Student: The target is an ABM domain-containing protein from Apatococcus: MGDSRTSYTQLATAAVGGGLLVAGGFWLTSRKRKAAALKPYKGAWLLIVNLRFPNLKERGKFIELFAELAKSVAAKERGVLGYELSVADNDPLKVVIFERYIDKHPFYDPVHRSSEAFKAFQAQCLDQVEVEKEGQSYFEQDLGFM
The starting binder is an antibody Fv: VH: QVQLVQSGAEVKKPGSSVKVSCKASGYTFALGFLHWVRQAPGQGLEWMGWIIALEDIIQYNEKFKGRVTITADKSTSTAYMELSSLRSEDTAVYYCARQIFSYIYWGQGTTVTVSS VL: DIQMTQSPSSLSASVGDRVTITCKASQNIKNYLAWYQQKPGKAPKSLISSAKNRISGVPSRFSGSGSGTDFTLTISSLQPEDFATYFCQQNRNDHDTFGQGTKVEIK

Computed backbone of the complex, before any changes:
């Protein structure tokens, strides 16, 4: 039955040899080669921001500013696994931003939040775009897929 | 640099239609607001409508609703304004304009003359 | 629709004069007001956005003030190239409206 994962020389705890844990046969083998061929990021940190705009002009200003920010994130921030804006299919004034990071620290705070692109976006939205927003962060539980 | 280049002047008879084009460059056309504004001789500026091409979201001045059609072709970055059932009081210069926080960039204008 | 009323409709002034033009909105538009300059035969040129923000390249003698319903464009020392018609415009909602214009003529 042996261990080691945690680290290759050290996280031997639970695992080792062979793979990680588990003996008992059942566990190691049933997660077999198929499952192991896919290795998505585990335990990613999500930020979901719900937005409500008073009219289409405020939404349009926000979307255009967001598009510039998203280009910078895609080009420069390797710790960001997803960064997307979606418009509600039943209300054009409702919008959601989905942000997915390897971890909150350092990739969201301070890396993303201190970027020049984010600071510029935030400054323009603060003064010149009217929007109600409500954010919530989450940890992925690795029960599905991304 | 942002540029808006409009189609040439038109002379039209009452009852006909006119379609003015505005070719945009220098910004992400699909995401930006593009407005149509007209100015009759000796008169002020009159907003006709705007479009966001990505979603085909359009707003019209109610004065023109039913006679004006604003469209866009994302593949050529060109917006169009078509005004139907023309009358002599539709004689004006027609402008396209790109809004950021104000109408920073304007097309050169298209003169439409409606006369018998 | 939000109505925009400019005053005066015209004025005469000399080079060097301080000129003020006012614009009143029929309802609160916060700072969603722009000012434009138009010379005969030309497209309008943006001067001020968001009530007070001078557009890049516009001379510092142009300034905007106000919020809510009452707005002012000031030209601190009129120059020969400033003889033109000036328009205010609100963009608070999805339907834009312009003031009727103020013509500034040489005295």
């Amino acid at each position: 039955m042996g261990d080691s994962r945690t680290s290759y020389t050290q996280l031997a705890t639970a695992a080792v040899g062979g793979g990680l844990l588990v003996a008992g046969g059942f566990w190691l083998t049933s997660r077999k080669r198929k499952a192991a061929a896919l290795k998505p990021y585990k335990g990613a940190w999500l930020l979901i921001v719900n937005l409500r705009f008073p009219n289409l002009k405020e939404r349009g200003k926000f979307i255009e500013l967001f598009a510039e920010l998203a280009k910078s994130v895609a080009a420069k921030e390797r710790g960001v696994l997803g960064y997307e804006l979606s418009v509600a299919d039943n209300d054009p004034l409702k919008v959601v931003i989905f942000e997915r990071y390897i971890d909150k620290h350092p990739f969201y705070d301070p890396v993303h939040r201190s970027s020049e692109a984010f600071k510029a976006f935030q400054a323009q939205c603060l003064d010149q775009v009217e929007v109600e927003k409500e954010g919530q962060s989450y940890f992925e539980q690795d029960l599905g897929f991304m | 640099q942002v540029q808006l280049v409009q189609s040439g002047a038109e002379v039209k008879k009452p009852g006909s239609s006119v379609k003015v084009s505005c070719k945009a460059s220098g910004y992400t056309f699909a995401l930006g607001f593009l407005h149509w504004v007209r100015q009759a001789p000796g008169q002020g500026l009159e907003w006709m409508g705007w479009i966001i091409a990505l979603e085909d979201i359009i707003q019209y001045n109610e004065k023109f609703k039913g006679r004006v059609t604003i469209t866009a072709d994302k593949s050529t970055s060109t917006a169009y304004m078509e005004l139907s059932s023309l009358r002599s009081e539709d004689t004006a210069v027609y402008y396209c304009a790109r809004q950021i926080f104000s109408y920073i960039y304007w097309g050169q204008g298209t003169t439409v003359t409606v006369s018998s | 629709d939000i109505q925009m009323t400019q005053s005066p409709s015209s004025l005469s002034a000399s080079v060097g004069d301080r000129v003020t033009i006012t614009c009143k909105a029929s309802q609160n538009i916060k700072n969603y007001l722009a000012w434009y300059q138009q010379k005969p035969g030309k497209a309008p040129k943006s001067l001020i956005s968001s009530a007070k923000n001078r557009i890049s390249g516009v001379p510092s003698r142009f300034s905007g003030s106000g919020s809510g319903t009452d707005f002012t464009l000031t030209i601190s020392s009129l120059q020969p190239e400033d003889f033109a018609t000036y328009f205010c415009q609100q963009n608070r909602n999805d339907h834009d409206t312009f003031g009727q214009g103020t013509k500034v003529e040489i005295k």
Where do they meet?

Tutor: Mainly along a helix bearing L56, K57, E58, K61 and E64, the preceding N55, and a loop from D127 to E130. Unprefixed residues are the target's, HC and LC mark the binder's heavy and light chains, and numbering is sequential along each chain. All structures and binding effects here are a prediction model's judgments, not measurements.

Student: The first round is HC I57L, where isoleucine rests against L56. What happens?

Tutor: It is predicted to improve binding and becomes the working design. Leucine also rests against L56, so its different branching may simply fit that hydrophobic spot better.

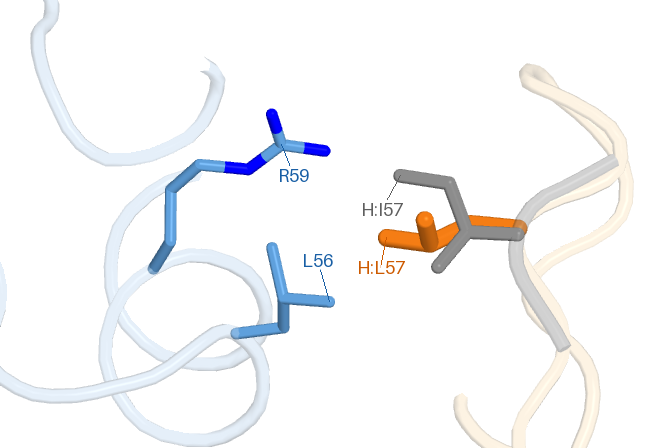
HC I57L near L56 and R59, with the old side chain gray, the new one orange and target residues blue. Only one of the repeated predictions is pictured each time, with dashes for its possible hydrogen bonds; the text follows the consensus of the predictions, so the two can differ.

Student: And HC L57F, replacing that leucine against L56?

Tutor: That is predicted to impair binding greatly, so leucine stays. The ring cannot be placed reliably; it may be too bulky, but there are no contacts to confirm that.

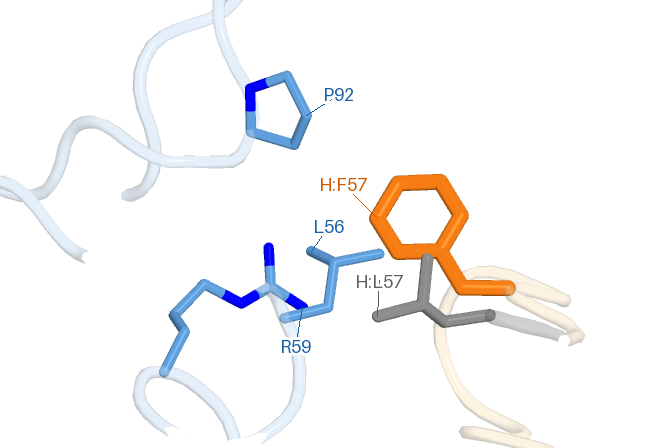
HC L57F near L56, R59 and P92.

Student: Next come HC I100L and LC Y32K. The isoleucine grazes K61, while the tyrosine lies against E58 and hydrogen-bonds to it.

Tutor: The pair is predicted to improve binding and is kept. Leucine brushes K61, E64 and L65. Lysine forms a salt bridge with E58 and a hydrogen bond to the Q128 backbone, while HC F101 gains packing against Q124 and V129. Charge pairing may outweigh repulsion from nearby K61, though neither replacement is tested alone.

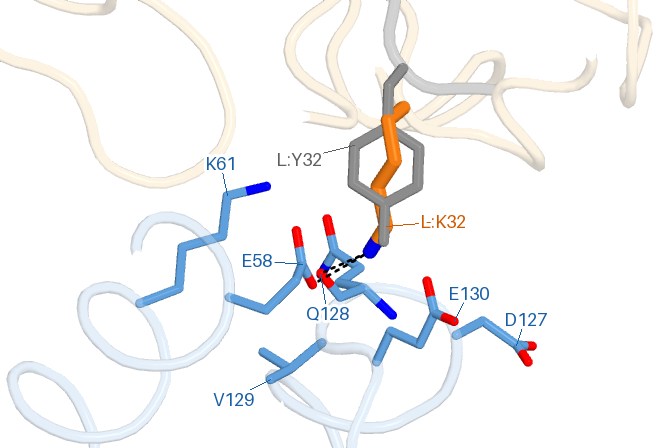
LC Y32K near E58, K61 and Q128.

Student: What about HC G32D with HC L57T? The glycine just reaches E64, and the leucine packs against L56.

Tutor: A large impairment of binding is predicted, and both are dropped. Aspartate puts a negative charge beside E64, and threonine hardly reaches L56. Repulsion and lost hydrophobic packing could both contribute.

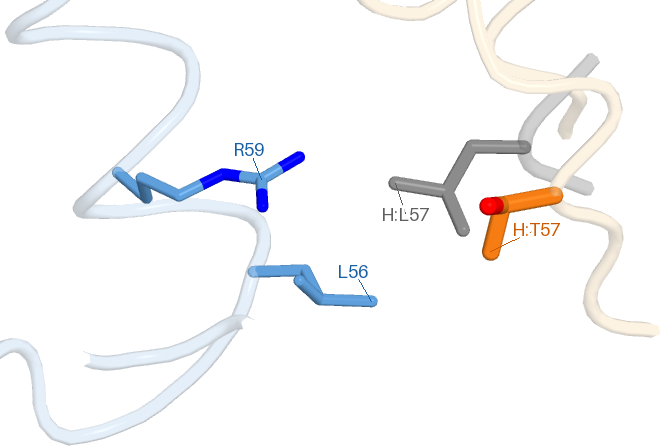
HC L57T near L56 and R59.

Student: HC G32S replaces the same glycine by E64, alongside LC N93S, where asparagine skims N55 and K57.

Tutor: Both join the working design, as they are predicted to improve binding. HC S32 hydrogen-bonds to E64, while LC S93 keeps the same faint contacts. A small hydroxyl donor suits a carboxylate, a plausible reason, although the two effects cannot be separated.

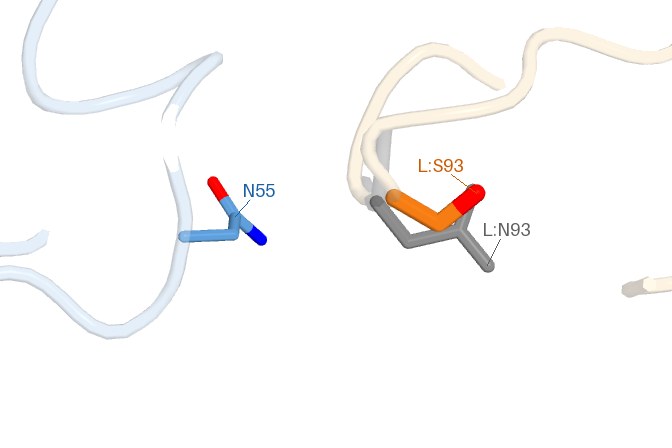
LC N93S near N55.

Student: How do HC H35V and LC D94Q fare? The histidine grazes K57; the aspartate leans on L56 and hydrogen-bonds to the backbone of L56 and K57.

Tutor: They are predicted to impair binding and are discarded. Valine has no lasting target contact, glutamine shifts to N55 and K57 without those backbone bonds, and HC W50 loses its packing against L56 and K57. Aspartate probably suits the exposed backbone amides where the helix begins.

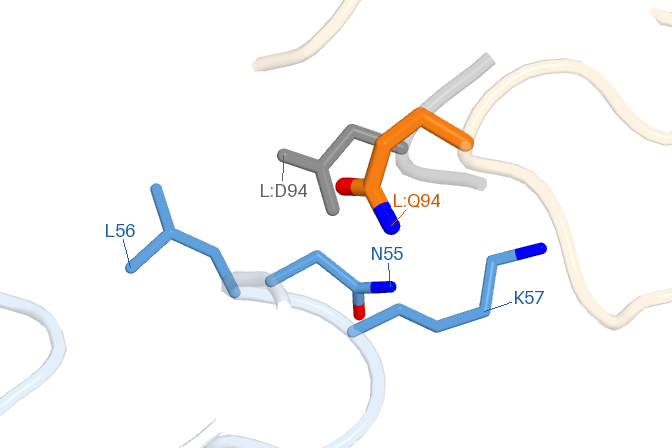
LC D94Q near N55, L56 and K57.

Student: Then HC L31S and LC S93L? The leucine lightly touches I63, E64 and A67, and the serine skims N55 and K57.

Tutor: This round is predicted to impair binding, so neither stays. HC S31 makes no steady contact, yet LC L93 gains a backbone hydrogen bond to K57 and HC L100 packs against E64. The contacts do not readily explain the result.

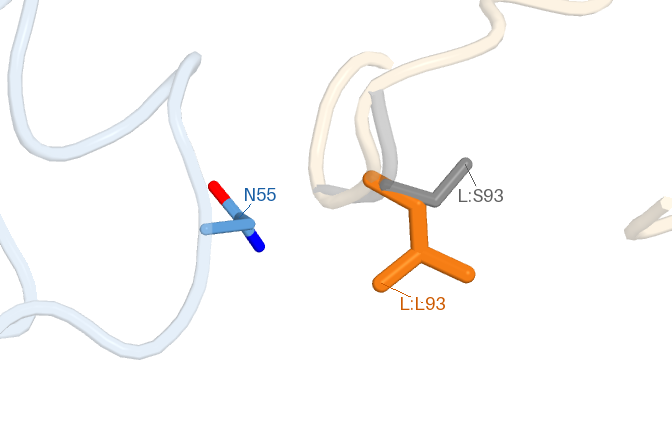
LC S93L near N55.

Student: HC L31I changes that same loosely touching leucine. It comes with LC K32R, where lysine pairs with E58 and bonds to the Q128 backbone.

Tutor: Together they are predicted to improve binding, and they carry forward. Isoleucine packs against E64. Arginine, still near K61, keeps the E58 bridge, bonds to the D127 backbone and lies against Q128. LC R92 also gains a bridge to E58, though some contacts elsewhere go. Arginine's broad charged group may span helix and loop better, but either replacement could be responsible.

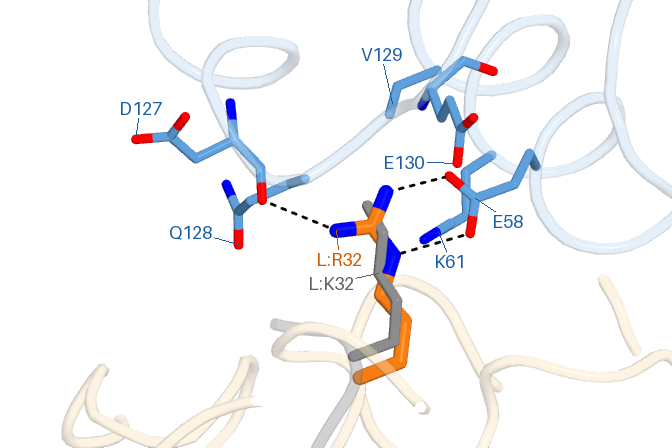
LC K32R near E58, K61, D127 and Q128.

Student: What of HC S32Y with LC K30N? The serine hydrogen-bonds to E64, and the lysine forms a salt bridge with E130.

Tutor: They are predicted to impair binding severely, leaving the working design unchanged. Tyrosine packs against E64 without the hydrogen bond, HC I31 loses its packing there, and asparagine scarcely reaches E130. Giving up both polar interactions is the likely cost.

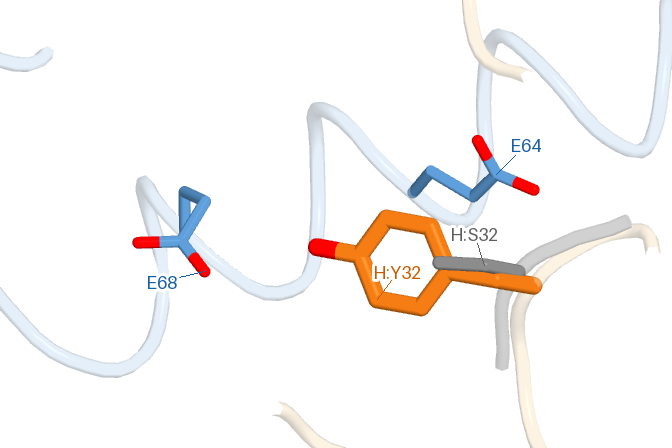
HC S32Y near E64 and E68.

Student: And HC S32T alone, at the serine bonded to E64?

Tutor: Predicted binding is about the same, so serine stays. Threonine trades the hydrogen bond for packing against E64, and HC I31 loses its own. That bond therefore seems dispensable when another small residue fills the space.

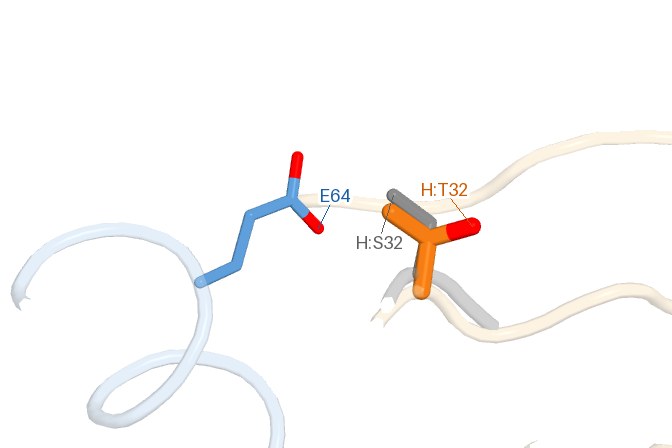
HC S32T near E64.

Student: Next are LC N91W and LC R92E. The asparagine grazes K57; the arginine bridges to E58 and E130 and has a backbone hydrogen bond to N55.

Tutor: The prediction is greatly impaired binding, and neither is kept. Glutamate loses those interactions and sits near the like charge of E58. Tryptophan settles against K61, while HC L100 loses its packing there. Charge reversal is a likely cause, possibly with crowding from the ring.

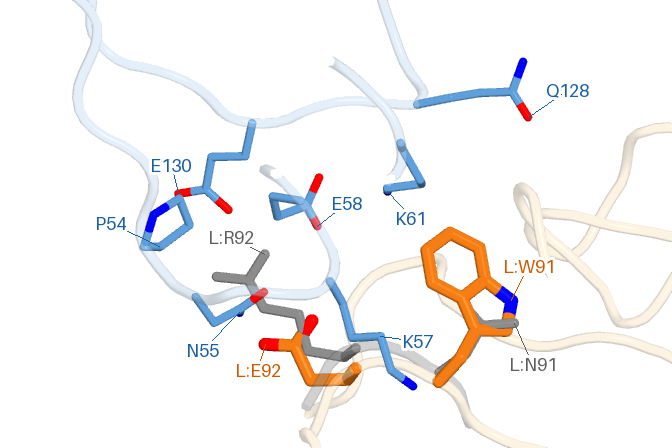
LC R92E and LC N91W near N55, K57, E58, K61 and E130.

Student: What does HC Q99I do? The glutamine lies along K57 and hydrogen-bonds to it.

Tutor: On its own it is predicted to impair binding, so glutamine remains. Isoleucine finds no stable target contact, and LC S50 and LC N53 lose interactions with Q128. K57 appears to need a longer, polar partner here.

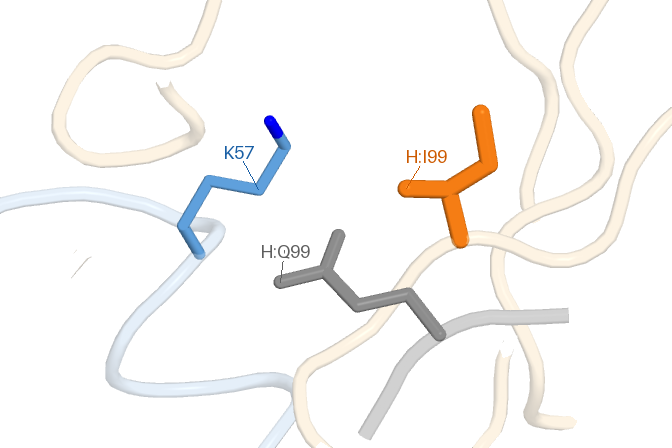
HC Q99I near K57.

Student: How about HC L57V with HC F101P? The leucine contacts L56, and the phenylalanine lies against K61, Q124 and Q128.

Tutor: These are predicted to impair binding and are set aside. Valine only brushes L56 and R59, proline retains just Q128, and HC Q99 loses its bond to K57. Both side chains may be too short to fill their spaces.

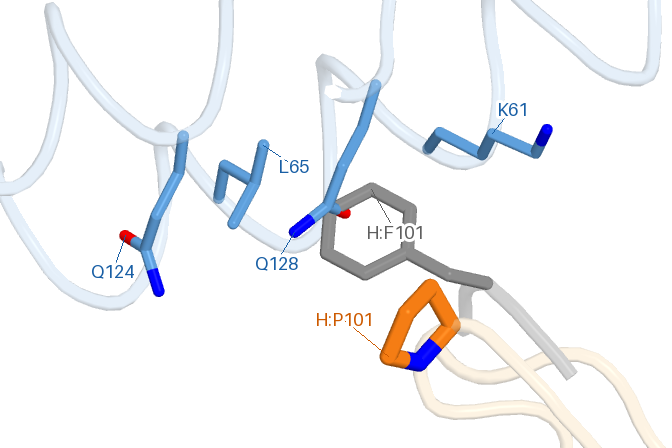
HC F101P near K61, Q124 and Q128.

Student: HC F101L replaces that same ring, together with LC R92F at the arginine bridging E58 and E130.

Tutor: Binding is predicted to be strongly impaired, so both are rejected. Leucine keeps only the Q128 packing. LC F92 preserves the backbone bond to N55 but cannot form salt bridges. Reduced packing and the missing positive charge may both matter.

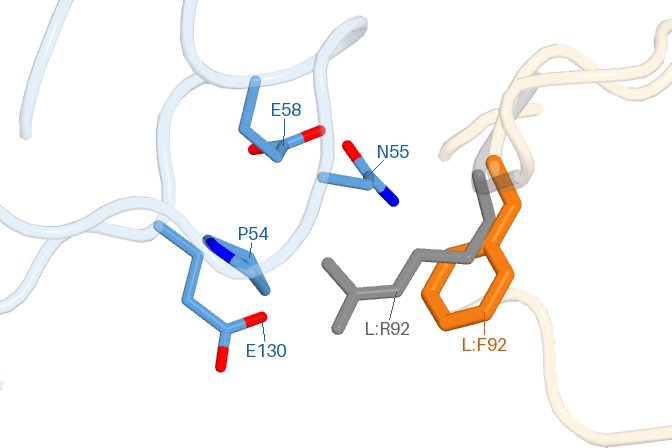
LC R92F near N55, E58 and E130.

Student: And HC L100E with HC F101N? The leucine rests on K61 and E64, the phenylalanine on K61, Q124 and Q128.

Tutor: The combination is predicted to impair binding, and the working design stands. Glutamate makes no steady contact, even with K61. Asparagine touches and hydrogen-bonds to Q128, but LC S50 loses its bond there. This patch seems to prefer nonpolar groups against the carbon stretches of its polar side chains.

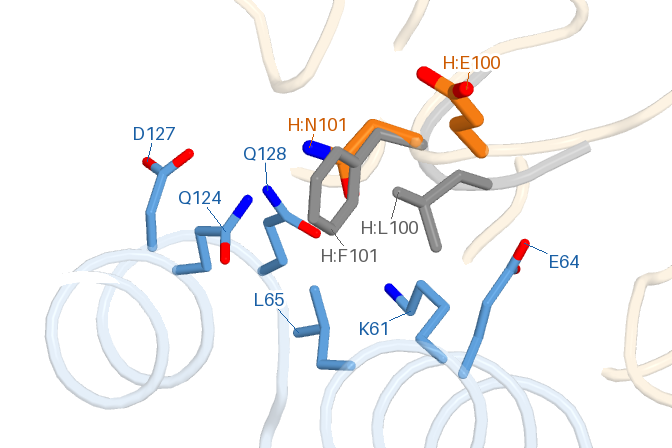
HC F101N and HC L100E near K61, E64, Q124 and Q128.

Student: What about LC R32E and LC D94S? The arginine engages E58, D127 and Q128, and the aspartate holds the backbone of L56 and K57.

Tutor: They are predicted to impair binding sharply and are not adopted. Glutamate gains a bridge to K61 but faces the negative E58, while serine merely grazes K57. The new bridge apparently cannot offset the repulsion and lost backbone bonds.

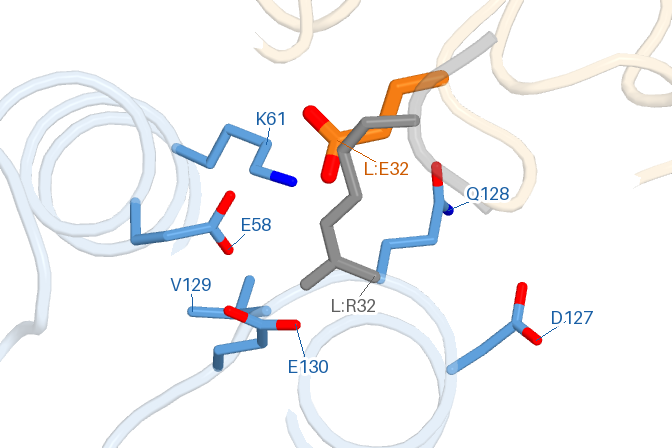
LC R32E near E58, K61, D127 and Q128.

Student: Which design comes out best overall?

Tutor: The working design from round eight: VH: QVQLVQSGAEVKKPGSSVKVSCKASGYTFAISFLHWVRQAPGQGLEWMGWIIALEDLIQYNEKFKGRVTITADKSTSTAYMELSSLRSEDTAVYYCARQLFSYIYWGQGTTVTVSS VL: DIQMTQSPSSLSASVGDRVTITCKASQNIKNRLAWYQQKPGKAPKSLISSAKNRISGVPSRFSGSGSGTDFTLTISSLQPEDFATYFCQQNRSDHDTFGQGTKVEIK
Relative to the start, it carries HC L31I, HC G32S, HC I57L, HC I100L, LC Y32R and LC N93S. Together these are predicted to improve binding greatly, with a confidently modelled interface.

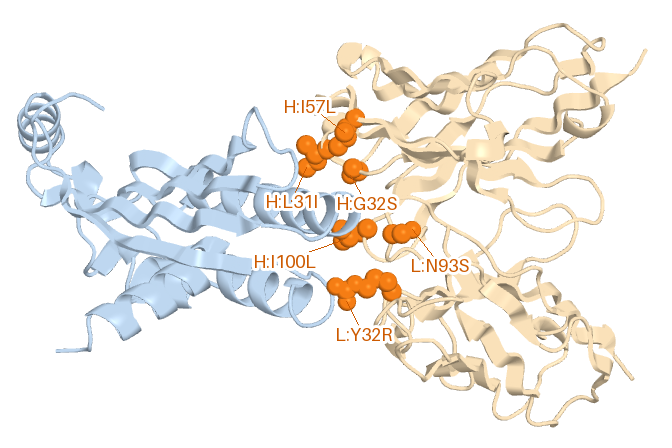
The final complex, with the target pale blue, the binder pale orange and changed side chains as orange spheres.

Student: So what does this target want from a binder?

Tutor: The predictions favor matched charges: LC K30, LC R32 and LC R92 facing the acidic E58 and E130 patch, HC R98 at E64, HC E55 at R59 and LC D96 at K57, though the last three are never varied. They also favor hydrogen-bond acceptors, with LC D94 at the start of the helix and HC Q99 at K57.

For packing, they favor HC L57 and HC W50 against L56, HC L100 and aromatic HC F101 around K61, and HC I31 at E64, beside a small hydroxyl residue at HC position 32. They disfavor acidic residues at HC position 32 or LC positions 32 and 92, a ring or shorter side chain at HC position 57, and smaller replacements for HC F101. Most of that evidence comes from paired replacements, so individual contributions remain inferences.